# An antibody Fv against a DUF910 family protein

The target was a DUF910 family protein from the Terrabacteria group, and the sequence used may represent one domain of it. The site addressed by the antibody Fv comprised two helical stretches and their adjoining loops.

Target sequence: MSRKINNFYDVQQLLKSYGFLIYFKNPEDMYEMIQQEISSLYQYELLSKEEYLKCTLIINQRRNEQK

Starting Fv: VH: QITLKESGPTLVKPTQTLTLTCTFSGFSLPPDLLNFSWIRQPPGKALEWLALILANNTVVNNPSLKSRLTVTKDTSKNQVVLTMTNMDPVDTATYYCARFDGIRHMDYWGQGTLVTVSS VL: DIQMTQSPSSLSTSVGDRVTITCRASQGINKYVAWYQQKPGKAPKLLIYEASSLQSGVASRFSGSGSGTDFTFTISSLQPEDVATYFCQQGLRAPLTFGQGTKLEIK

In silico complex, binder last:
């Protein structure tokens, strides 16, 4: 069964569903923490490799848009 | 004020099933956004992680316990429940519930409850 | 499973002394180590998370450092109330594992 992970909002909702609170003043700190939390879910085998790579691409795309 | 309190039997016979309840209160987040862990400590020994339950009710168990563990969360009662089957004297320990911050460490712990497994 | 090896197993020192406890992971765990204080008959209390971050409400004399496999916990000036057992814990992956502890006493 696959989850729909299409945009940055979906990544945020995914983290929220696992109980991760995302509250940051600095956008670069935010993206780094979100990537770390996504990596944690993958390490705990709570994300598939495909889901992990999707999240990583989405996070990087958003980070690049925020130059 | 954040509190967690473990409750249940303090004496269990070998082969019986242990059920422990953790009642929590005082968190600013809604209960359905909270993560919890169960940990035990045999007398004079190191802590052993048992399981975690995440906000969406996903459970990760310590594989060394061979599916003896069931963990559930009842957000309407502010409770997390641990069930552990086929208890043995080696399972004698103080059992703790804790708030799990993200999925990495436990920032608030209950007082613990000693469970003795003896004939 | 990731094993956490703590040293020393016990330590006796004087009020005002600097205390150093080390923890080694059997494989790399990035910065994902936490340090706990446990007094007799009490639950552990979180002091340090992510190797060096001080938990809210914890005295500044407590600190931590390290990454990868080697981690250090320090009390800059030992106080009488610091008598306890101290544990490290890895948070990289399940099963979460703890060091065996360091019992700290005052001479």
């Amino acid at each position: 069964m696959s989850r729909k992970i299409n945009n940055f909002y979906d990544v945020q909702q995914l983290l929220k569903s696992y109980g991760f609170l995302i509250y940051f003043k600095n956008p670069e700190d935010m993206y780094e923490m979100i990537q770390q939390e996504i990596s944690s879910l993958y390490q705990y085998e709570l994300l598939s490799k495909e889901e992990y790579l999707k999240c990583t691409l989405i996070i990087n795309q958003r980070r690049n848009e925020q130059k | 004020q954040i509190t967690l309190k473990e409750s249940g039997p303090t004496l269990v016979k070998p082969t019986q099933t242990l059920t422990l309840t953790c009642t929590f209160s005082g968190f600013s987040l809604p209960p359905d956004l909270l993560n919890f862990s169960w940990i035990r400590q045999p007398p004079g020994k190191a802590l052993e992680w048992l399981a975690l339950i995440l906000a969406n009710n996903t459970v990760v168990n310590n594989p060394s316990l061979k599916s003896r563990l069931t963990v559930t969360k009842d957000t309407s009662k502010n409770q997390v429940v641990l069930t552990m089957t086929n208890m043995d004297p080696v399972d004698t320990a103080t059992y703790y519930c804790a708030r799990f911050d993200g999925i990495r460490h436990m920032d608030y712990w209950g007082q613990g409850t000693l469970v003795t497994v003896s004939s | 499973d990731i094993q956490m090896t703590q040293s020393p197993s016990s330590l006796s020192t004087s009020v005002g002394d600097r205390v150093t406890i080390t923890c080694r992971a059997s494989q790399g765990i990035n910065k994902y180590v936490a340090w706990y204080q446990q007094k007799p008959g009490k639950a552990p209390k979180l002091l340090i998370y992510e190797a060096s971050s001080l938990q809210s409400g914890v005295a500044s004399r407590f600190s931590g450092s390290g990454s990868g496999t080697d981690f250090t916990f320090t009390i800059s000036s030992l106080q009488p109330e610091d008598v306890a057992t101290y544990f490290c814990q890895q948070g990289l992956r399940a099963p979460l594992t703890f060091g065996q502890g360091t019992k700290l006493e005052i001479k």

One part of the target site ran from Lys16 to Leu21, and the other from Gln36 to Leu46. Antibody residues are marked VH or VL, and unmarked residues belong to the target. Numbering is sequential along each chain and follows no antibody scheme. All structures and binding effects described here were predicted by computation, and none was measured. Each mutant was compared with its parent sequence, the best design up to that point.

## CDR-L3 and Tyr44

Versus the parent sequence, VL L96W was predicted to bind worse. VL Leu96 had only grazed Tyr44, and with tryptophan in its place the Fv could not be positioned reliably on the target. The large indole may have been hard to accommodate, although there were no dependable contacts to confirm this. Leucine was retained.

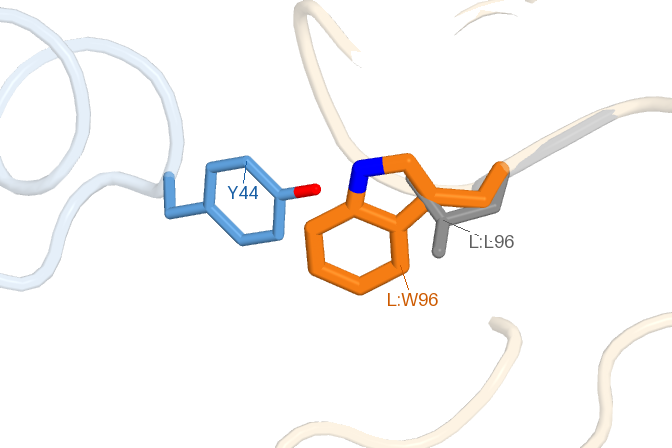
VL L96W overlaid on the parent's pose beside Tyr44, with the old side chain in gray, the new one in orange and the target residue in blue. The close-ups each come from a single predicted structure, whose polar contacts are dashed; the text goes by what most predictions agree on, which may be fewer bonds.

Modeling suggested that VL G91H together with VL A94Y loosened binding. In the parent, VL Gly91 lay at the fringe of Tyr44 and VL Ala94 rested against it, whereas the mutant gave no trustworthy binding geometry. Two large rings in place of two very small residues plausibly crowded the tyrosine, but their effects could not be separated. Both substitutions were dropped.

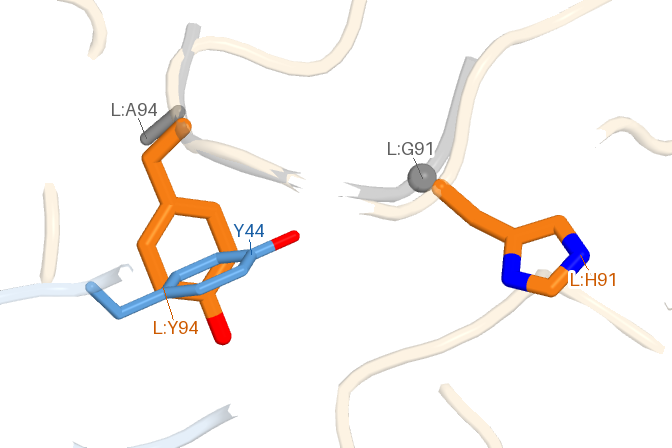
VL G91H and VL A94Y overlaid on the parent's pose, with target Tyr44.

## CDR-H3 and CDR-L3 along the Gln36 to Tyr44 helix

In the computational screen, VH I103L was predicted to strengthen binding. Like the isoleucine before it, this CDR-H3 leucine sat against Phe20, Ser40, Leu41 and Tyr44, bridging both parts of the site, and its backbone hydrogen bonded to Tyr44. Elsewhere, VH Leu33 gained contact with Leu21. Moving the side chain's branch point may have adjusted the fit, but the unchanged local contacts offered no clear explanation. The substitution was carried forward.

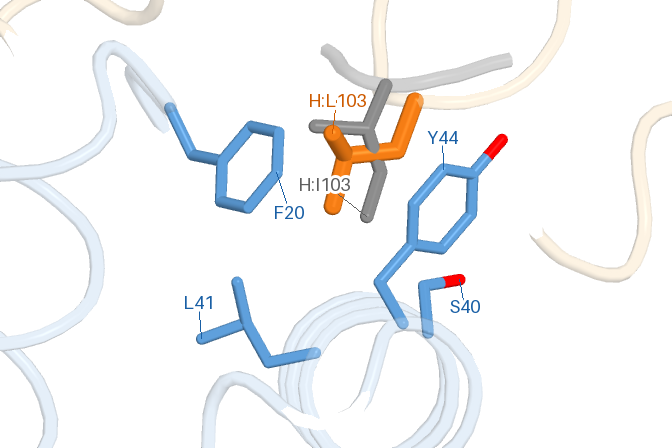
VH I103L with target Phe20, Ser40, Leu41 and Tyr44.

Compared with this new parent, VL L92Y was expected to bind better. Both leucine and tyrosine at this CDR-L3 position leaned on Gln43, and the mutant added a hydrogen bond from the VL Gly91 backbone to Tyr44. A flat ring offers a broad surface to a glutamine side chain, and it may also have helped settle the loop against the helix. The tyrosine was kept.

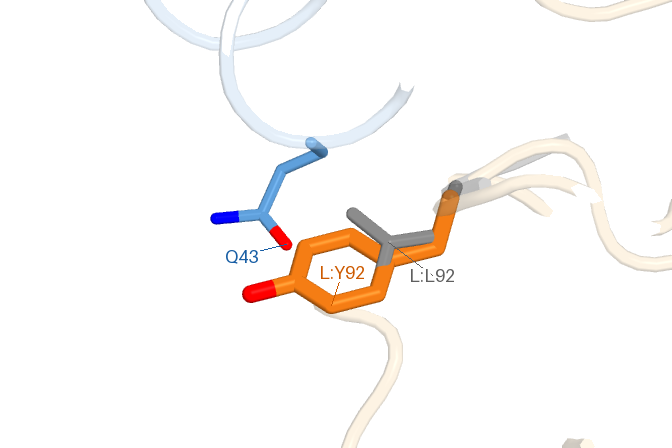
VL L92Y beside target Gln43.

The modeled complex suggested that VL L96Q tightened binding. In the current parent, VL Leu96 lay against Tyr44, and glutamine preserved that contact while adding a hydrogen bond to it. Contacts also appeared between VH Leu29 and Leu21, and between VL Tyr32 and Gln36. A slender, flexible amide probably suited the partly polar tyrosine better than leucine did, without the bulk of tryptophan. Glutamine joined the parent sequence.

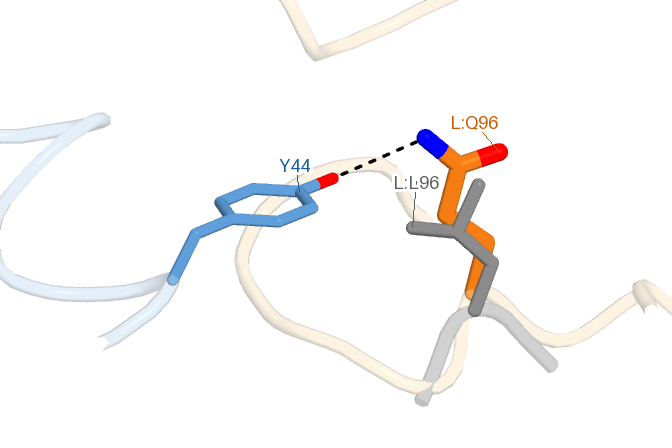
VL L96Q beside target Tyr44.

## CDR-H2 and the surrounding loops

VH L54F combined with VH L103I was predicted to strengthen binding. In CDR-H2, VH Leu54 had contacted Tyr18, while phenylalanine reached Tyr18, Phe20 and Leu46. The restored VH Ile103 still met Phe20, Ser40 and Tyr44, but lacked the Leu41 contact and the backbone hydrogen bond. VH Asn56 gained hydrogen bonds to Ser17, and VH Ala55 eased away from Tyr18. VH Arg104 settled against Ser40, losing its Gln36 contact and its salt bridge with Glu37.

Fuller coverage of a hydrophobic patch by the phenyl ring was a reasonable explanation, though VH L54F was never tested alone. Both substitutions were carried forward.

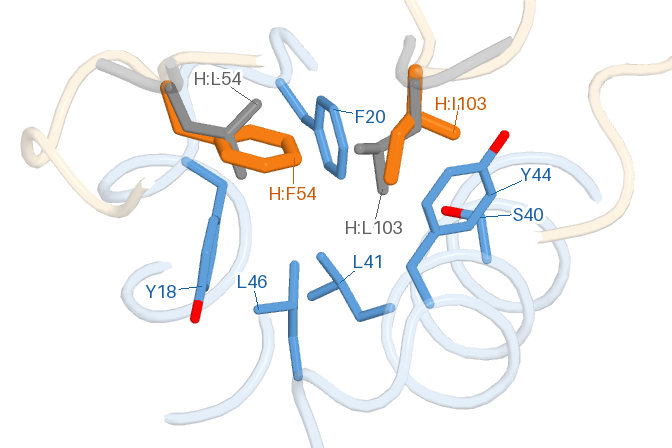
VH L54F and VH L103I with target Tyr18, Phe20, Ser40, Leu41, Tyr44 and Leu46.

Against that parent, VH V60S with VL Y92F was computed to bind worse. VH Val60 in CDR-H2 had contacted Leu46, whereas serine merely brushed Tyr44. VL Phe92 stayed against Gln43, as tyrosine had. The lost hydrophobic contact with Leu46 seemed the likelier cost, but removal of the tyrosine hydroxyl could also have mattered. Neither substitution was kept.

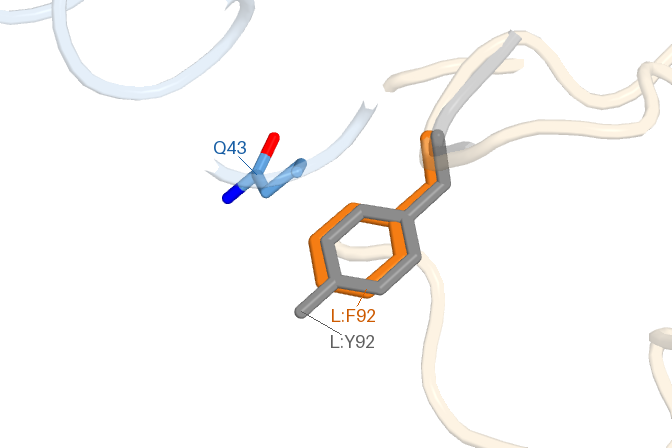
VL Y92F beside target Gln43.

The model suggested that VH T58V made little difference to binding. Threonine and valine have nearly the same shape, and both rested on Tyr18 from CDR-H2. The contact therefore seemed to depend more on shape than on the hydroxyl group. The parent sequence stood.

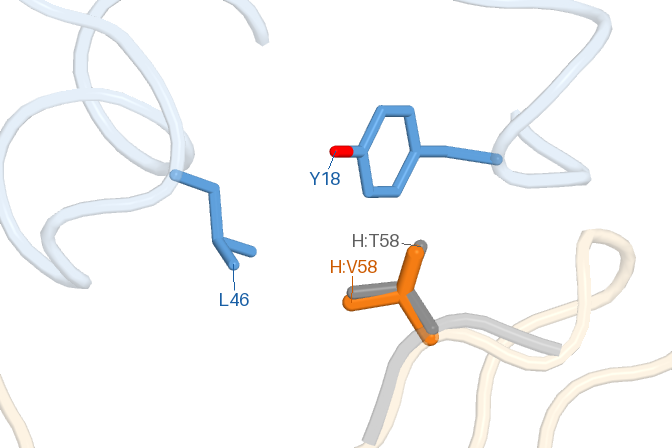
VH T58V with target Tyr18 and Leu46.

In the screen, VH A55S with VL K31W was predicted to leave binding about the same. VH Ala55 had only skimmed Ser17, Tyr18 and Gly19, while serine hydrogen bonded to the backbone of Ser17 and Gly19. In CDR-L1, tryptophan lay against Gln36, which lysine had scarcely reached.

Meanwhile, VH Asn56 lost a hydrogen bond to Ser17. VH Arg104 exchanged its Ser40 packing and Gln43 hydrogen bond for a Glu37 salt bridge and a Ser40 hydrogen bond. Gains and losses may have canceled, especially since polar groups must give up water to bond with each other. The pair was not adopted.

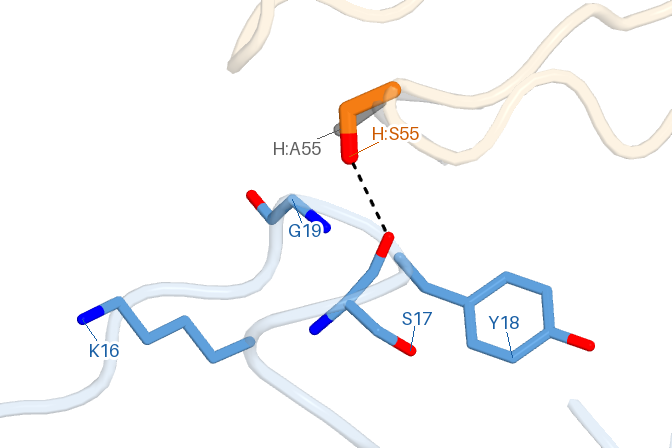
VH A55S with target Lys16, Ser17, Tyr18 and Gly19.

## The surface formed by Phe20, Tyr44 and Leu46

Versus the parent sequence, VH F54G with VL G91L was predicted to bind far worse. VH Phe54 had covered Tyr18, Phe20 and Leu46, and the VL Gly91 backbone had hydrogen bonded to Tyr44. No reliable complex emerged for the mutant. Removing the ring probably left a gap, while leucine may have crowded Tyr44, and either could have dominated. Both substitutions were discarded.

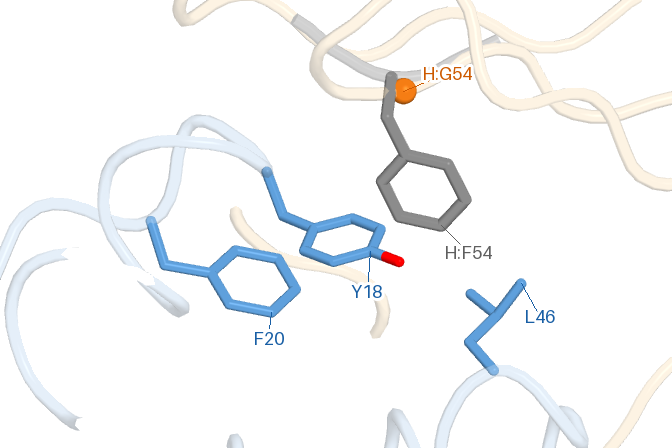
VH F54G overlaid on the parent's pose, with target Tyr18, Phe20 and Leu46.

The modeled complex suggested that VH L33T with VH I103V did not appreciably change binding. VH Leu33 in CDR-H1 had made only glancing contact with Lys16, Gly19 and Leu21, and threonine just reached Gly19. Valine kept the isoleucine's contacts with Phe20, Ser40 and Tyr44, and its backbone hydrogen bonded to Tyr44. A peripheral change and a conservative one were apparently tolerated together, but the parent was retained.

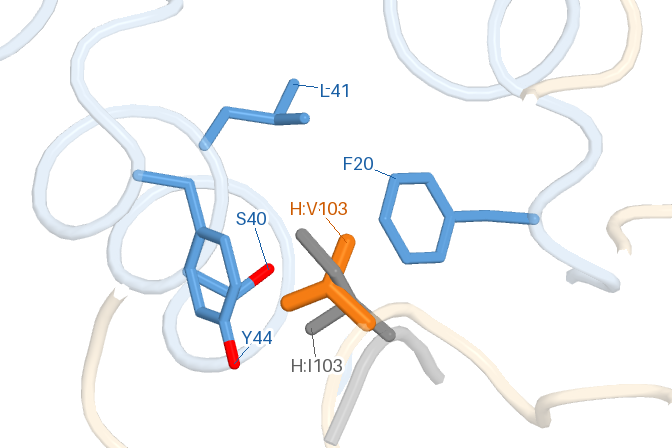
VH I103V with target Phe20, Ser40, Leu41 and Tyr44.

VH V60I paired with VH I103L was predicted to weaken binding. VH Ile60 touched Tyr44 as well as valine's partner, Leu46. VH Leu103 added Leu41 and the backbone hydrogen bond to Tyr44 to the existing contacts, and VH Arg104 gained a hydrogen bond to Ser40. These gains did not explain the result. Since VH I103L had helped earlier, the larger VH Ile60 or the changed surroundings, now including VH Phe54, may have strained the fit. The pair was dropped.

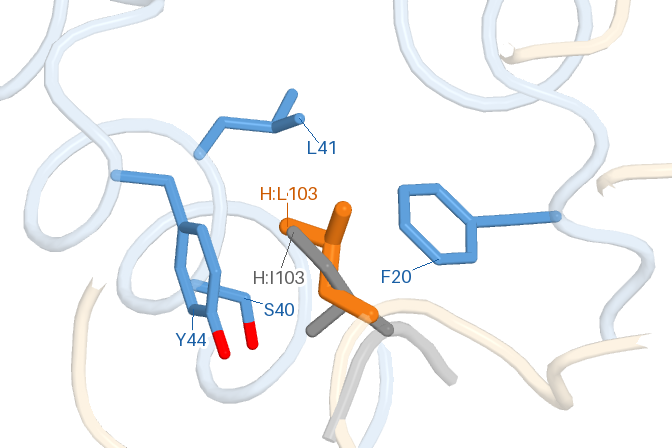
VH I103L among target Phe20, Ser40, Leu41 and Tyr44.

Relative to the parent, VH L52W was expected to bind far worse. Both leucine and tryptophan at this CDR-H2 position pressed against Tyr44, so the contacts alone gave no reason for the large loss. Tyr44 was already surrounded by residues from both chains, and an indole may have been too large to share that space. Leucine stayed.

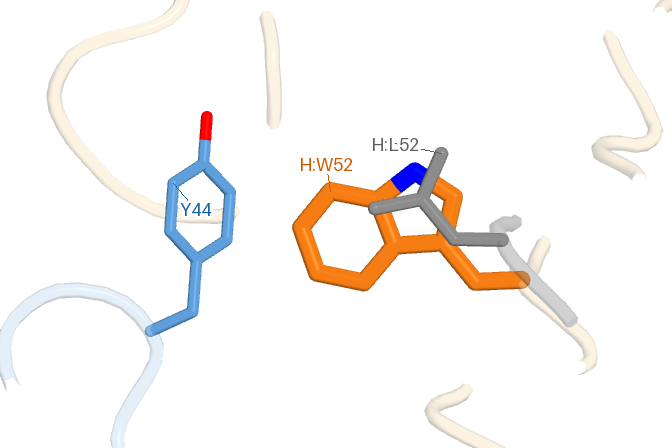
VH L52W beside target Tyr44.

## CDR-H1 and CDR-L3 at Tyr18 and Tyr44

The model suggested that VH N35L greatly loosened binding. VH Asn35 in CDR-H1 had hydrogen bonded to the Tyr18 backbone, whereas leucine simply lay against Gly19. VH Ala55 gained a backbone-to-backbone hydrogen bond with Tyr18, but VL Gln96 lost its packing against Tyr44. Leucine resembles asparagine in size but has no polar side chain atoms, so the loss of a well-placed hydrogen bond was a likely cause. Asparagine was retained.

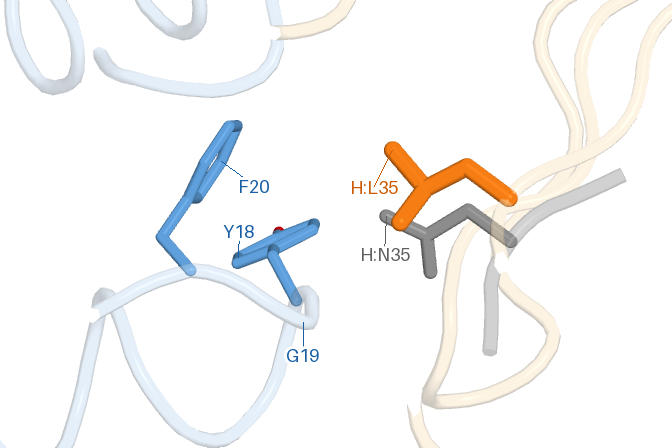
VH N35L with target Tyr18, Gly19 and Phe20.

In the screen, VL G91A was predicted to leave binding essentially unchanged. Alanine preserved glycine's backbone hydrogen bond to Tyr44. VL Lys31 and VL Tyr32 gained contacts with Gln36, while VH Arg104 traded its Ser40 packing and Gln43 hydrogen bond for a hydrogen bond to Ser40. There seemed to be room for a methyl group but no net benefit from it, and glycine remained.

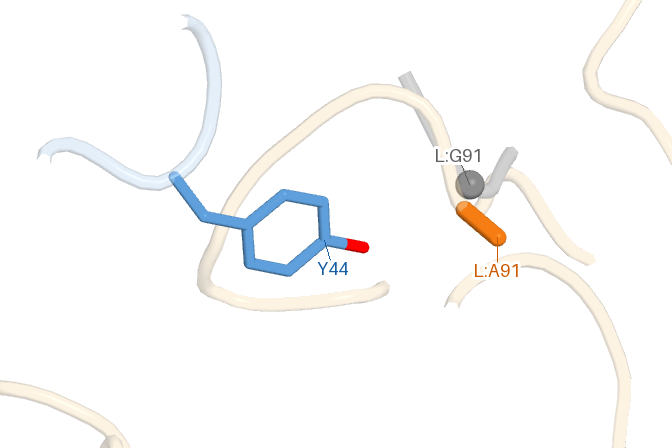
VL G91A beside target Tyr44.

## The interface as a whole

The best design overall carried VH L54F, VL L92Y and VL L96Q, with VH position 103 back at its original isoleucine. It was predicted to bind far better than the starting Fv, and its interface was modeled with confidence.

Final Fv: VH: QITLKESGPTLVKPTQTLTLTCTFSGFSLPPDLLNFSWIRQPPGKALEWLALIFANNTVVNNPSLKSRLTVTKDTSKNQVVLTMTNMDPVDTATYYCARFDGIRHMDYWGQGTLVTVSS VL: DIQMTQSPSSLSTSVGDRVTITCRASQGINKYVAWYQQKPGKAPKLLIYEASSLQSGVASRFSGSGSGTDFTFTISSLQPEDVATYFCQQGYRAPQTFGQGTKLEIK

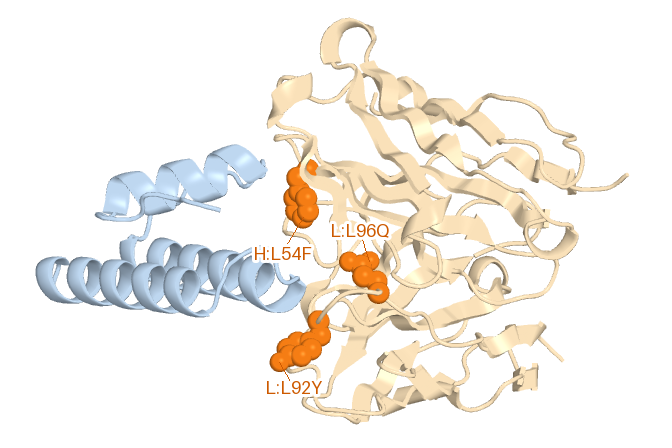
The final complex, with the target in pale blue, the Fv in pale orange and the side chains that differ from the start as orange spheres.

The predictions favored a binder that enclosed Tyr44 with small or medium-sized residues: leucine at VH 52, glycine or alanine at VL 91, alanine at VL 94 and a hydrogen-bonding glutamine at VL 96. VH 103 suited a branched aliphatic side chain spanning Phe20, Ser40 and Tyr44, with the best choice apparently depending on its neighbors. The favored designs placed aromatic rings at VH 54, over Tyr18, Phe20 and Leu46, and at VL 92, against Gln43. They also kept asparagines at VH 35 and VH 56 to bond with the target backbone, valine at VH 60 against Leu46, and a compact side chain at VH 58 against Tyr18.

The predictions argued most clearly against tryptophan beside Tyr44 and against replacing VH Asn35 with a nonpolar residue. Paired substitutions also cautioned against bulk at VL 91 or VL 94, removal of the VH Phe54 ring, and changes to VH Val60.